# Side-chain substitutions in a minibinder against Nob1

The target was the endoribonuclease Nob1 from Ignisphaera.

Target sequence: MLDFDIRCEAQERVLVLDTAAFLAGLQLHIYGHRLVTVPRVIEEVKDEASVRGLEMALTVNRVEVVEPKKEYREQARSIAKDVGSLTKLSETDLDVLALALQLRDVGCRVVVVTDDYSLQNTVALIGIEFQPVKSTGIKRPRLFRKSLNTS

Starting binder: QEFYKYLDDPEKIFELIIEYIKENGVDLSPPIKNAILIIIIMVRSGASKELIEFLLEQFFKLVEEEKKQQEQQ

Predicted starting complex, target first:
Amino acid sequence: MLDFDIRCEAQERVLVLDTAAFLAGLQLHIYGHRLVTVPRVIEEVKDEASVRGLEMALTVNRVEVVEPKKEYREQARSIAKDVGSLTKLSETDLDVLALALQLRDVGCRVVVVTDDYSLQNTVALIGIEFQPVKSTGIKRPRLFRKSLNTS
Amino acid sequence: QEFYKYLDDPEKIFELIIEYIKENGVDLSPPIKNAILIIIIMVRSGASKELIEFLLEQFFKLVEEEKKQQEQQ
């Protein structure tokens, strides 16, 4: 694997995409934001990418693929265990969480893009922002809020 | 180069990619690093040869673009 340190400018907004976000093609529709994902997401989309080969090739430059460092993978598992979500999160979810933790530590404003309720709850409990996949598109002027006061 | 003979062999494909970069004298820009990583992941995961060929074509374009930028410094 090619190794390099990921860096952010202060308050740079970085969207971390899970598998569903990537399959929805958000990398083709979102501009002006830095998009990142983990190798396990790329592995999971290989069959869909084979069907959509040309389109996927065109998206190669739209999303950075970053392997989470070991210490953040360990931290992600510990957090998931502490909040009771470890058995509900896939290995891919844990890698997404690990990358989010790593990016926060280097000063990024991290938003995890996922429809997975367990992952949403886990990141929210530790103060990391999330957005559902369906509410990230510019084509839908729909507000989606998760608030104890408005649910 | 003989990339198209090894579309199911991640170790050989990686060797050929590195040789290509060295032969062209280009730096590993973030887009080029991303393209390489995605190609290797897809080869290891058994993605179709058609997809890997398209990803290689994107990689070649990125290397050519980087080469032009270095020559214009």
């Amino acid at each position: 694997m090619l190794d390099f340190d990921i860096r952010c400018e202060a308050q740079e907004r970085v969207l971390v995409l899970d598998t569903a976000a990537f399959l929805a093609g958000l990398q083709l529709h979102i501009y002006g934001h830095r998009l990142v994902t983990v190798p396990r997401v790329i592995e999971e989309v290989k069959d869909e990418a084979s069907v959509r080969g040309l389109e996927m090739a065109l998206t190669v430059n739209r999303v950075e693929v970053v392997e989470p460092k070991k210490e953040y993978r360990e931290q992600a598992r510990s957090i998931a265990k502490d909040v009771g979500s470890l058995t509900k999160l896939s290995e891919t979810d844990l890698d997404v969480l690990a990358l989010a933790l790593q990016l926060r530590d280097v000063g990024c404003r991290v938003v995890v893009v996922t429809d997975d309720y367990s992952l949403q709850n886990t990141v929210a409990l530790i103060g990391i922002e999330f957005q559902p996949v369906k509410s990230t598109g510019i084509k839908r002027p729909r507000l989606f809020r998760k608030s104890l006061n408005t649910s | 180069q003989e990339f198209y003979k090894y579309l199911d062999d991640p170790e050989k494909i990686f060797e050929l990619i590195i040789e290509y970069i060295k032969e062209n004298g280009v730096d590993l820009s973030p887009p080029i690093k991303n393209a390489i990583l995605i190609i290797i992941i897809m080869v290891r995961s058994g993605a179709s040869k058609e997809l890997i060929e398209f990803l290689l074509e994107q990689f070649f374009k990125l290397v050519e673009e980087e080469k032009k930028q270095q020559e214009q410094q």

All structures and binding changes described here were computed, with a model's assessment of each predicted interface standing in for measurement.

## 1. L37G

Leu37, in the binder's second helix, lay against target Val65. Replacing it with glycine was predicted to weaken binding, and the starting design remained the reference. Gly37 only grazed target Leu2, and binder Phe14, Lys33 and Ile36 all lost contact with that residue. Removing the side chain probably left a gap and loosened the hold on the target's N-terminus.

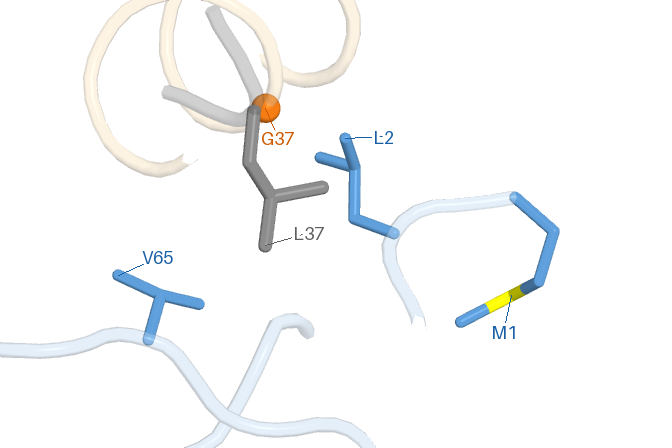
L37G near target Met1, Leu2 and Val65, with the old side chain in gray, the new one in orange and target residues in blue. Each close-up shows one of several predicted models, with close polar atoms joined by dashes; the discussion ignores those that don't recur across predictions.

## 2. I36S, I38V and A47S

In helix 2, Ile36 touched target Leu2, and Ile38 met target Val60 and Val65; the binder's loop residue Ala47 brushed target Ser50. The predicted effect was strongly negative. Ser36 still reached Leu2, but Val38 exchanged Val65 for target Met56, and binder Ser48 lost its backbone hydrogen bond to Ser50. Reduced nonpolar bulk may have shifted the helix, though no substitution could be singled out.

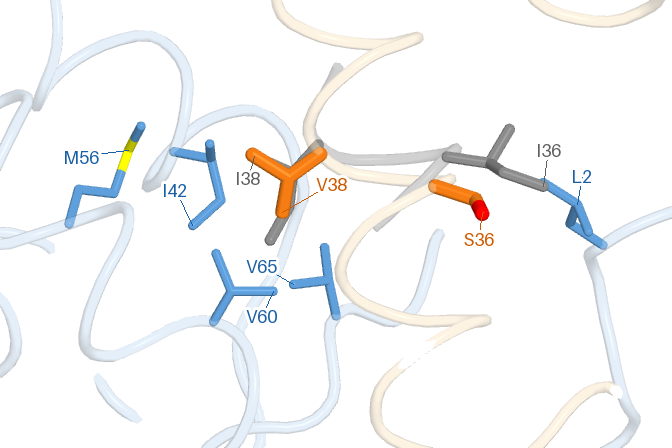
I38V and I36S with target Leu2, Ile42, Met56, Val60 and Val65.

## 3. P30R

Pro30, early in helix 2, had no consistent partner on the target. Arginine here was predicted to strengthen binding, and the mutant became the reference. Arg30 rested against target Phe4 and formed a salt bridge with target Glu64. Its long, positively charged side chain seemed to reach an aromatic and acidic patch that proline had left unused.

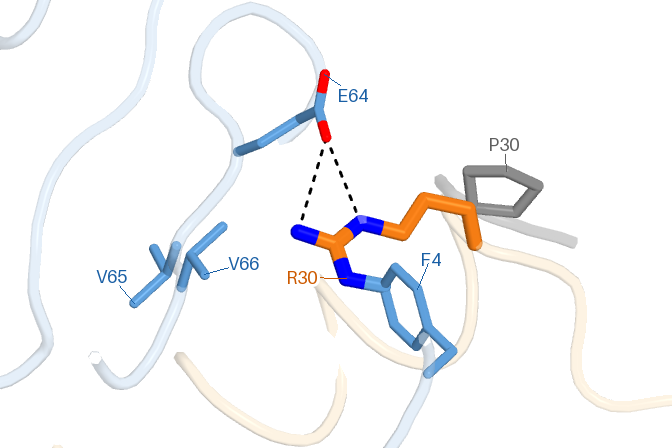
P30R with target Phe4, Glu64, Val65 and Val66.

## 4. N34H, L37Y and L62I

Binder Asn34 hydrogen-bonded to the target backbone at Val60, Val63 and Val65. Binder Leu37 touched Val65, and Leu62, in helix 3, met target Asn61. Together the substitutions were predicted to weaken binding greatly. His34 kept only the bond to Val65, Ile62 made glancing contacts, and Tyr37 spread across target Met1, Phe4, Pro39 and Val65. A ring may fit the backbone less well than asparagine's compact amide, although this mutant did not isolate that effect.

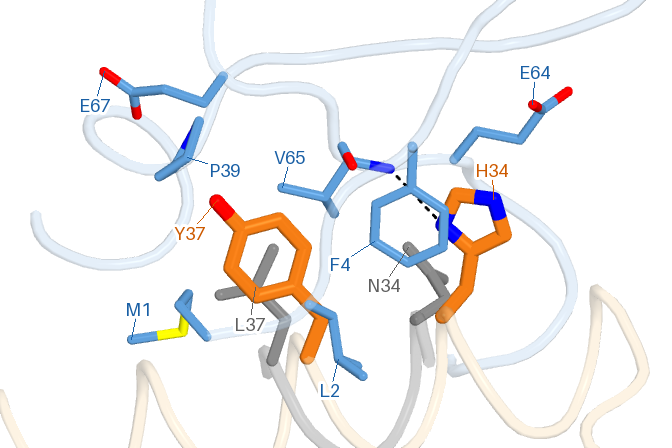
N34H and L37Y amid target Met1, Leu2, Phe4, Pro39, Glu64, Val65 and Glu67.

## 5. R30Y, M42V and L62M

Binder Arg30 engaged target Phe4 and Glu64, Met42 in helix 2 contacted target Ile42, Lys46 and Met56, and Leu62 met target Asn61. The mutant's predicted effect was negative. Tyr30 kept both partners, but a hydrogen bond replaced the salt bridge, while Val42 and Met62 made only marginal contact. Lost charge pairing and thinner packing could both have contributed.

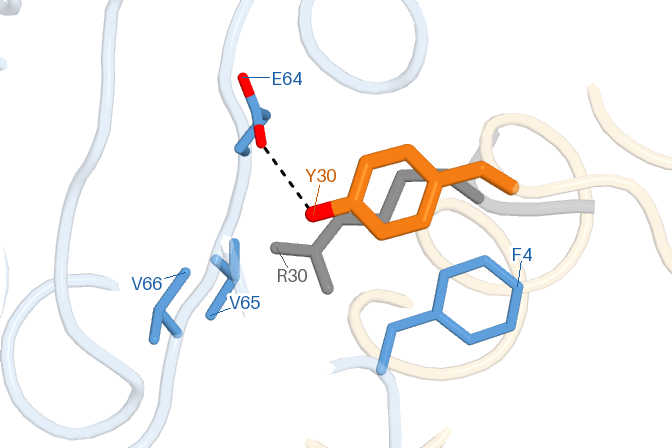
R30Y beside target Phe4, Glu64, Val65 and Val66.

## 6. F54L

The binder's Phe54, in helix 3, lay against Gly53 and Leu54 of a target helix. With leucine the predicted effect was positive, and this substitution joined P30R in the reference. The partners stayed the same, so the contacts did not explain the gain. Leucine may simply fit this surface more comfortably than a rigid ring.

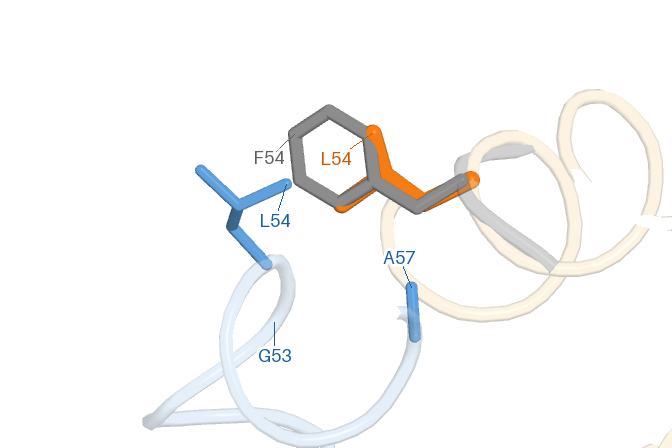
F54L facing target Gly53, Leu54 and Ala57.

## 7. I38V, L51I and L62V

Binder Ile38 contacted target Val60 and Val65, Leu51 in helix 3 covered target Ala49, Ser50, Gly53 and Met56, and Leu62 grazed target Asn61. Predicted binding weakened sharply. The model could not place the binder reliably, so no new contacts could be assigned. Shortening Ile38 or putting β-branched residues, which suit helices less well than leucine, into helix 3 may have spoiled the fit.

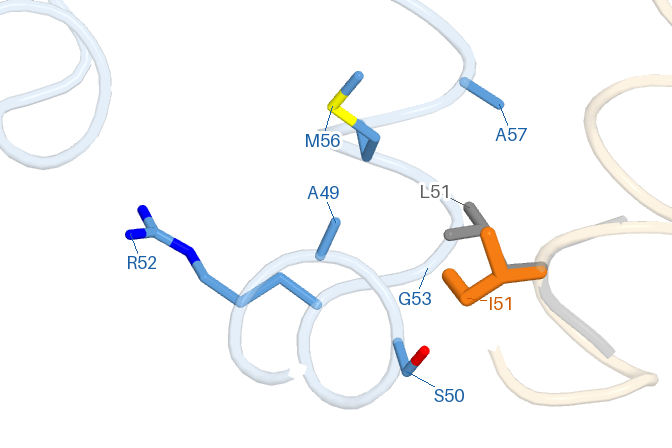
L51I, superimposed on the reference's pose, with target Ala49, Ser50, Arg52, Gly53, Met56 and Ala57.

## 8. A35G, S48A and L54V

Ala35 in helix 2 brushed target Val60. Ser48, in the following loop, touched target Ser50 and made a backbone hydrogen bond to it, while binder Leu54 met target Gly53 and Leu54. The combination had a large negative predicted effect. Ala48 preserved the hydrogen bond, but Val54 traded its partners for target Ala57. Valine's shorter reach and glycine's tendency to loosen helices were both plausible causes.

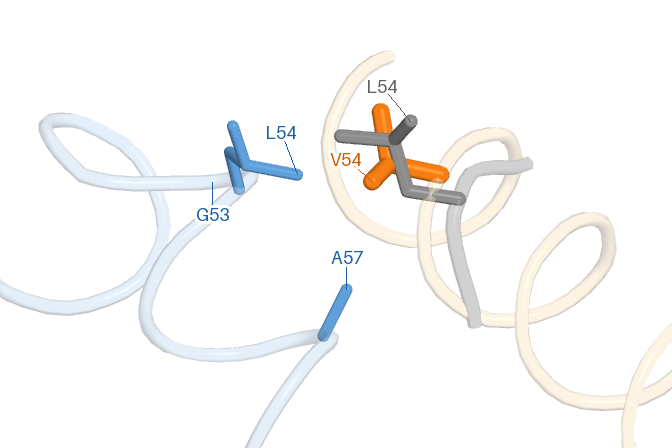
L54V opposite target Gly53, Leu54 and Ala57.

## 9. M42N

In the reference, binder Met42 lay against target Ile42 and Lys46. Asparagine was predicted to weaken binding severely, and no dependable bound arrangement emerged. A short polar amide probably could not replace methionine against isoleucine and the hydrocarbon stem of lysine.

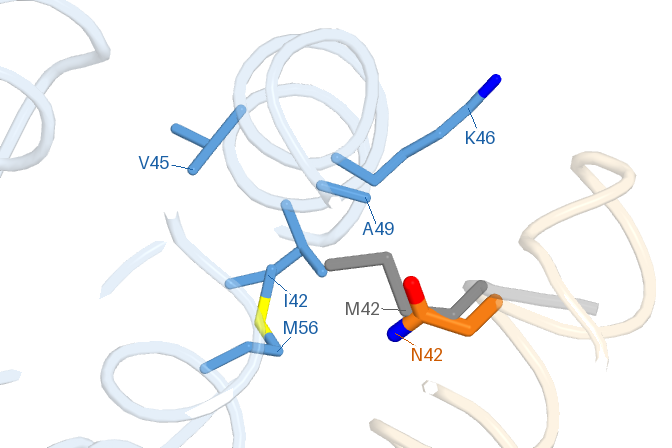
M42N with target Ile42, Val45, Lys46, Ala49 and Met56.

## 10. F14K

Phe14, in the binder's first helix, touched target Leu2. The predicted effect of lysine was negative. Lys14 found no lasting partner, and binder Arg30 lost contact with target Phe4. The aromatic ring likely helped to seat the target's nonpolar N-terminal segment.

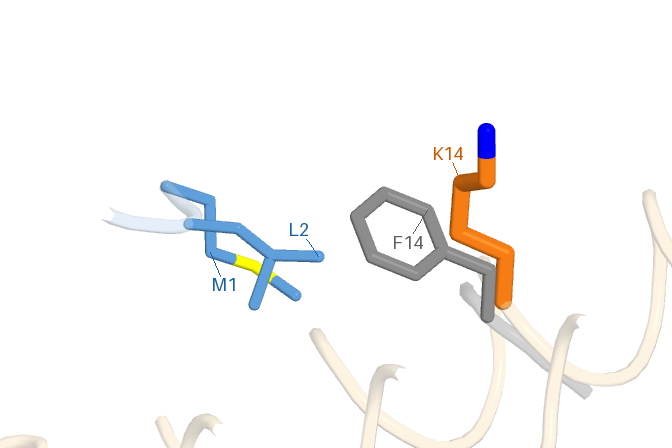
F14K near target Met1 and Leu2.

## 11. Q58Y

Gln58, in helix 3, rested against target Ala57. Tyrosine in its place was predicted to weaken binding substantially. Tyr58 only skimmed Ala57; elsewhere, binder Leu55 gained target Met56 and Arg30 lost target Phe4. The ring may have been too bulky, though these modest shifts did not account for the size of the loss.

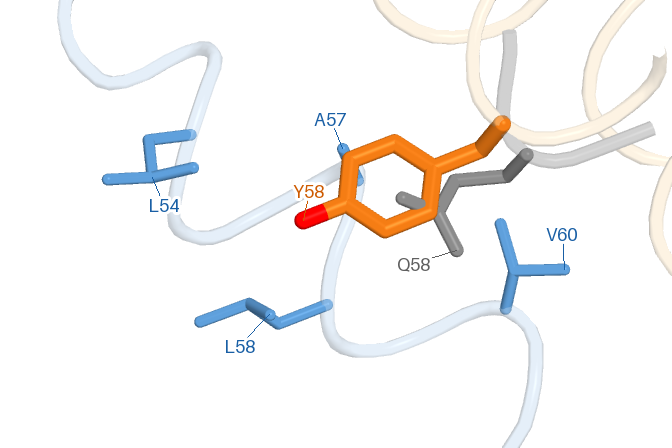
Q58Y with target Leu54, Ala57, Leu58 and Val60.

## 12. F14H, P31L and L51Q

Binder Phe14 contacted target Leu2, Pro31 in helix 2 lightly touched target Asn61, and Leu51 covered target Ala49, Ser50, Gly53 and Met56. The predicted effect was markedly negative. His14 lost Leu2, Leu31 and Gln51 made only faint contacts, and binder Ser48 no longer hydrogen-bonded to Ser50. Polar replacements at nonpolar contacts were a likely cause, but their shares could not be separated from that of P31L.

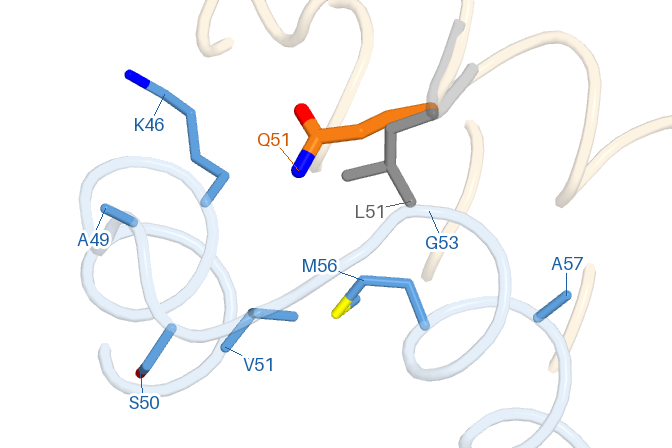
L51Q with target Lys46, Ala49, Ser50, Val51, Gly53, Met56 and Ala57.

## 13. S45A

Ser45, late in helix 2, lay against target Lys46. Alanine left predicted binding essentially unchanged, and the reference kept its serine. Ala45 retained Lys46 and also touched target Glu43, which suggested that the hydroxyl contributed little.

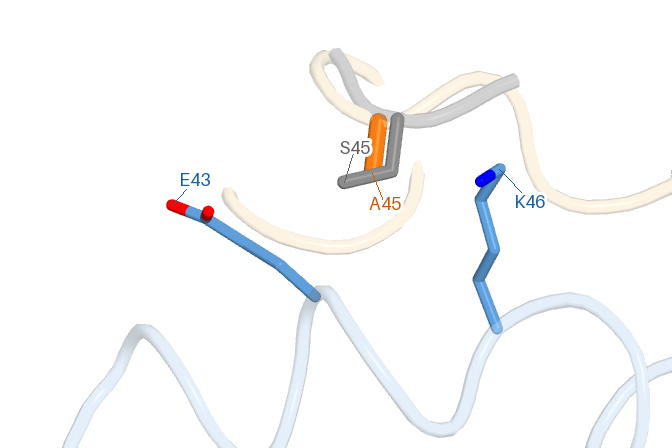
S45A beside target Glu43 and Lys46.

## 14. R30I

Binder Arg30 touched target Phe4 and paired with target Glu64, while lying near the like charge of target Arg34. Isoleucine was predicted to weaken binding. Ile30, like the original proline, made no persistent contact. Arginine's reach and salt bridge apparently outweighed any repulsion from Arg34.

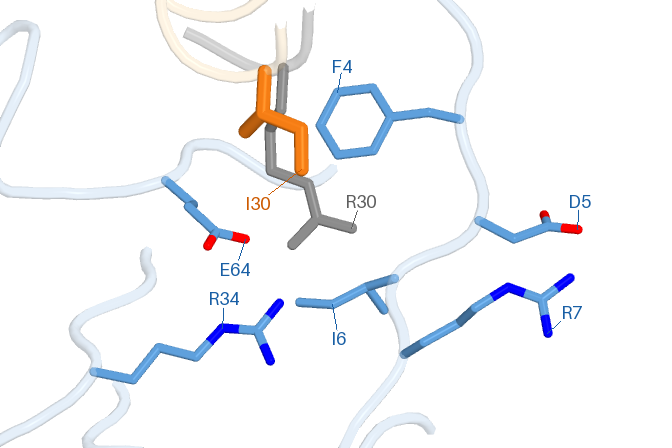
R30I with target Phe4, Asp5, Ile6, Arg7, Arg34 and Glu64.

## 15. L37K, M42L and S45A

Along helix 2, Leu37 contacted target Leu2 and Val65, Met42 met target Ile42 and Lys46, and Ser45 touched Lys46. The predicted effect was positive, and all three substitutions entered the reference. Lys37 lay along target Leu2 and Phe4 and hydrogen-bonded to the Val65 backbone, while binder Lys33 gained contact with Leu2. Leu42 and Ala45 kept their predecessors' partners.

Lysine can supply both a nonpolar stem and a hydrogen-bonding tip, which may suit this site. Since S45A alone had been neutral, the gain probably came from L37K, M42L or both.

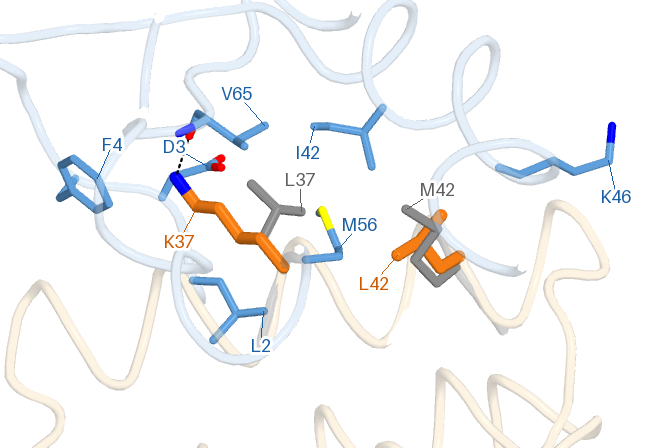
M42L and L37K with target Leu2, Asp3, Phe4, Ile42, Lys46, Met56 and Val65.

## 16. P31D, S48N and L54V

Binder Pro31 and Ser48 made backbone hydrogen bonds to target Asn61 and Ser50, respectively, and binder Leu54 met target Gly53 and Leu54. This mutant was predicted to weaken binding greatly. Asp31 and Asn48 held no stable contact, Val54 exchanged Gly53 for target Ala57, and binder Leu51 lost target Ala49, Ser50 and Met56. The loop and the start of helix 3 appeared to slip, though no single substitution could be blamed.

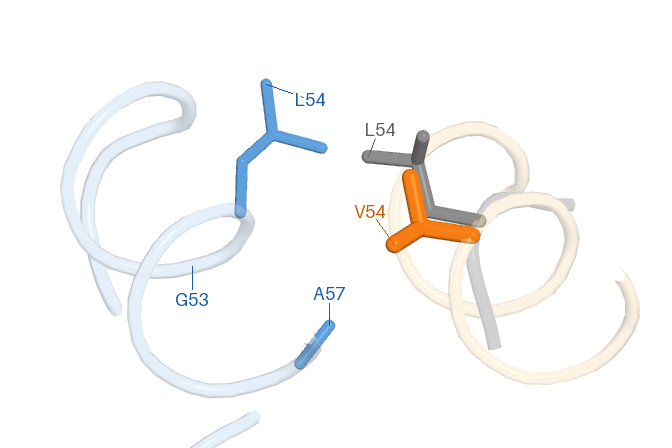
L54V against target Gly53, Leu54 and Ala57.

## What the predictions favor for Nob1

The best design was mutant 15, carrying P30R, L37K, M42L, S45A and F54L. Its interface was modelled with confidence, and its predicted binding was far stronger than that of the starting design.

Final binder: QEFYKYLDDPEKIFELIIEYIKENGVDLSRPIKNAIKIIIILVRAGASKELIELLLEQFFKLVEEEKKQQEQQ

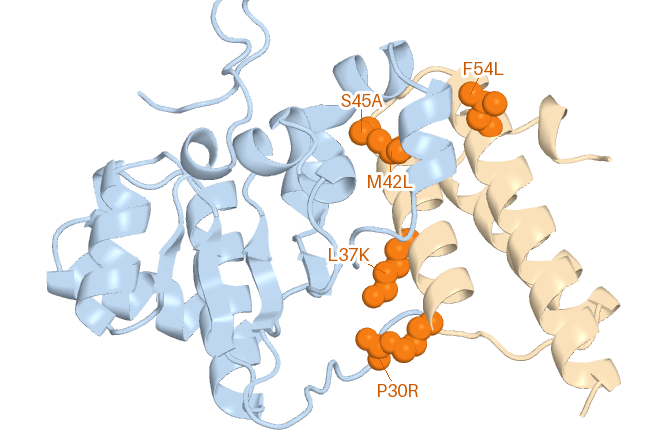
The final complex, with the target in pale blue, the binder in pale orange and side chains that differ from the start as orange spheres.

Around target Leu2, Phe4, Glu64 and Val65, the predictions favored long side chains with polar tips: arginine at binder position 30 for the salt bridge, and lysine at 37 for packing and a backbone hydrogen bond. Binder Asn34 bonded to the same stretch of backbone, while Phe14, Lys33 and Ile36 covered Leu2.

Farther along the interface, they favored medium-sized nonpolar residues. Binder Ile38 met target Val60 and Val65, Ile41 and leucine or methionine at 42 covered target Ile42, and leucines at 51, 54 and 55 followed the target helix from Ala49 to Ala57. Serine or alanine served at binder position 45, and the backbone of Pro31 and Ser48 supplied further hydrogen bonds.

The clearest binder substitutions to avoid, each predicted to weaken binding alone, were asparagine at 42, tyrosine at 58, glycine at 37, lysine at 14 and isoleucine at 30. Valine at 38 or 54 and replacements of Pro31, Asn34, Ser48, Leu51 or Leu62 appeared only in unfavorable combinations, so the case against each was less certain.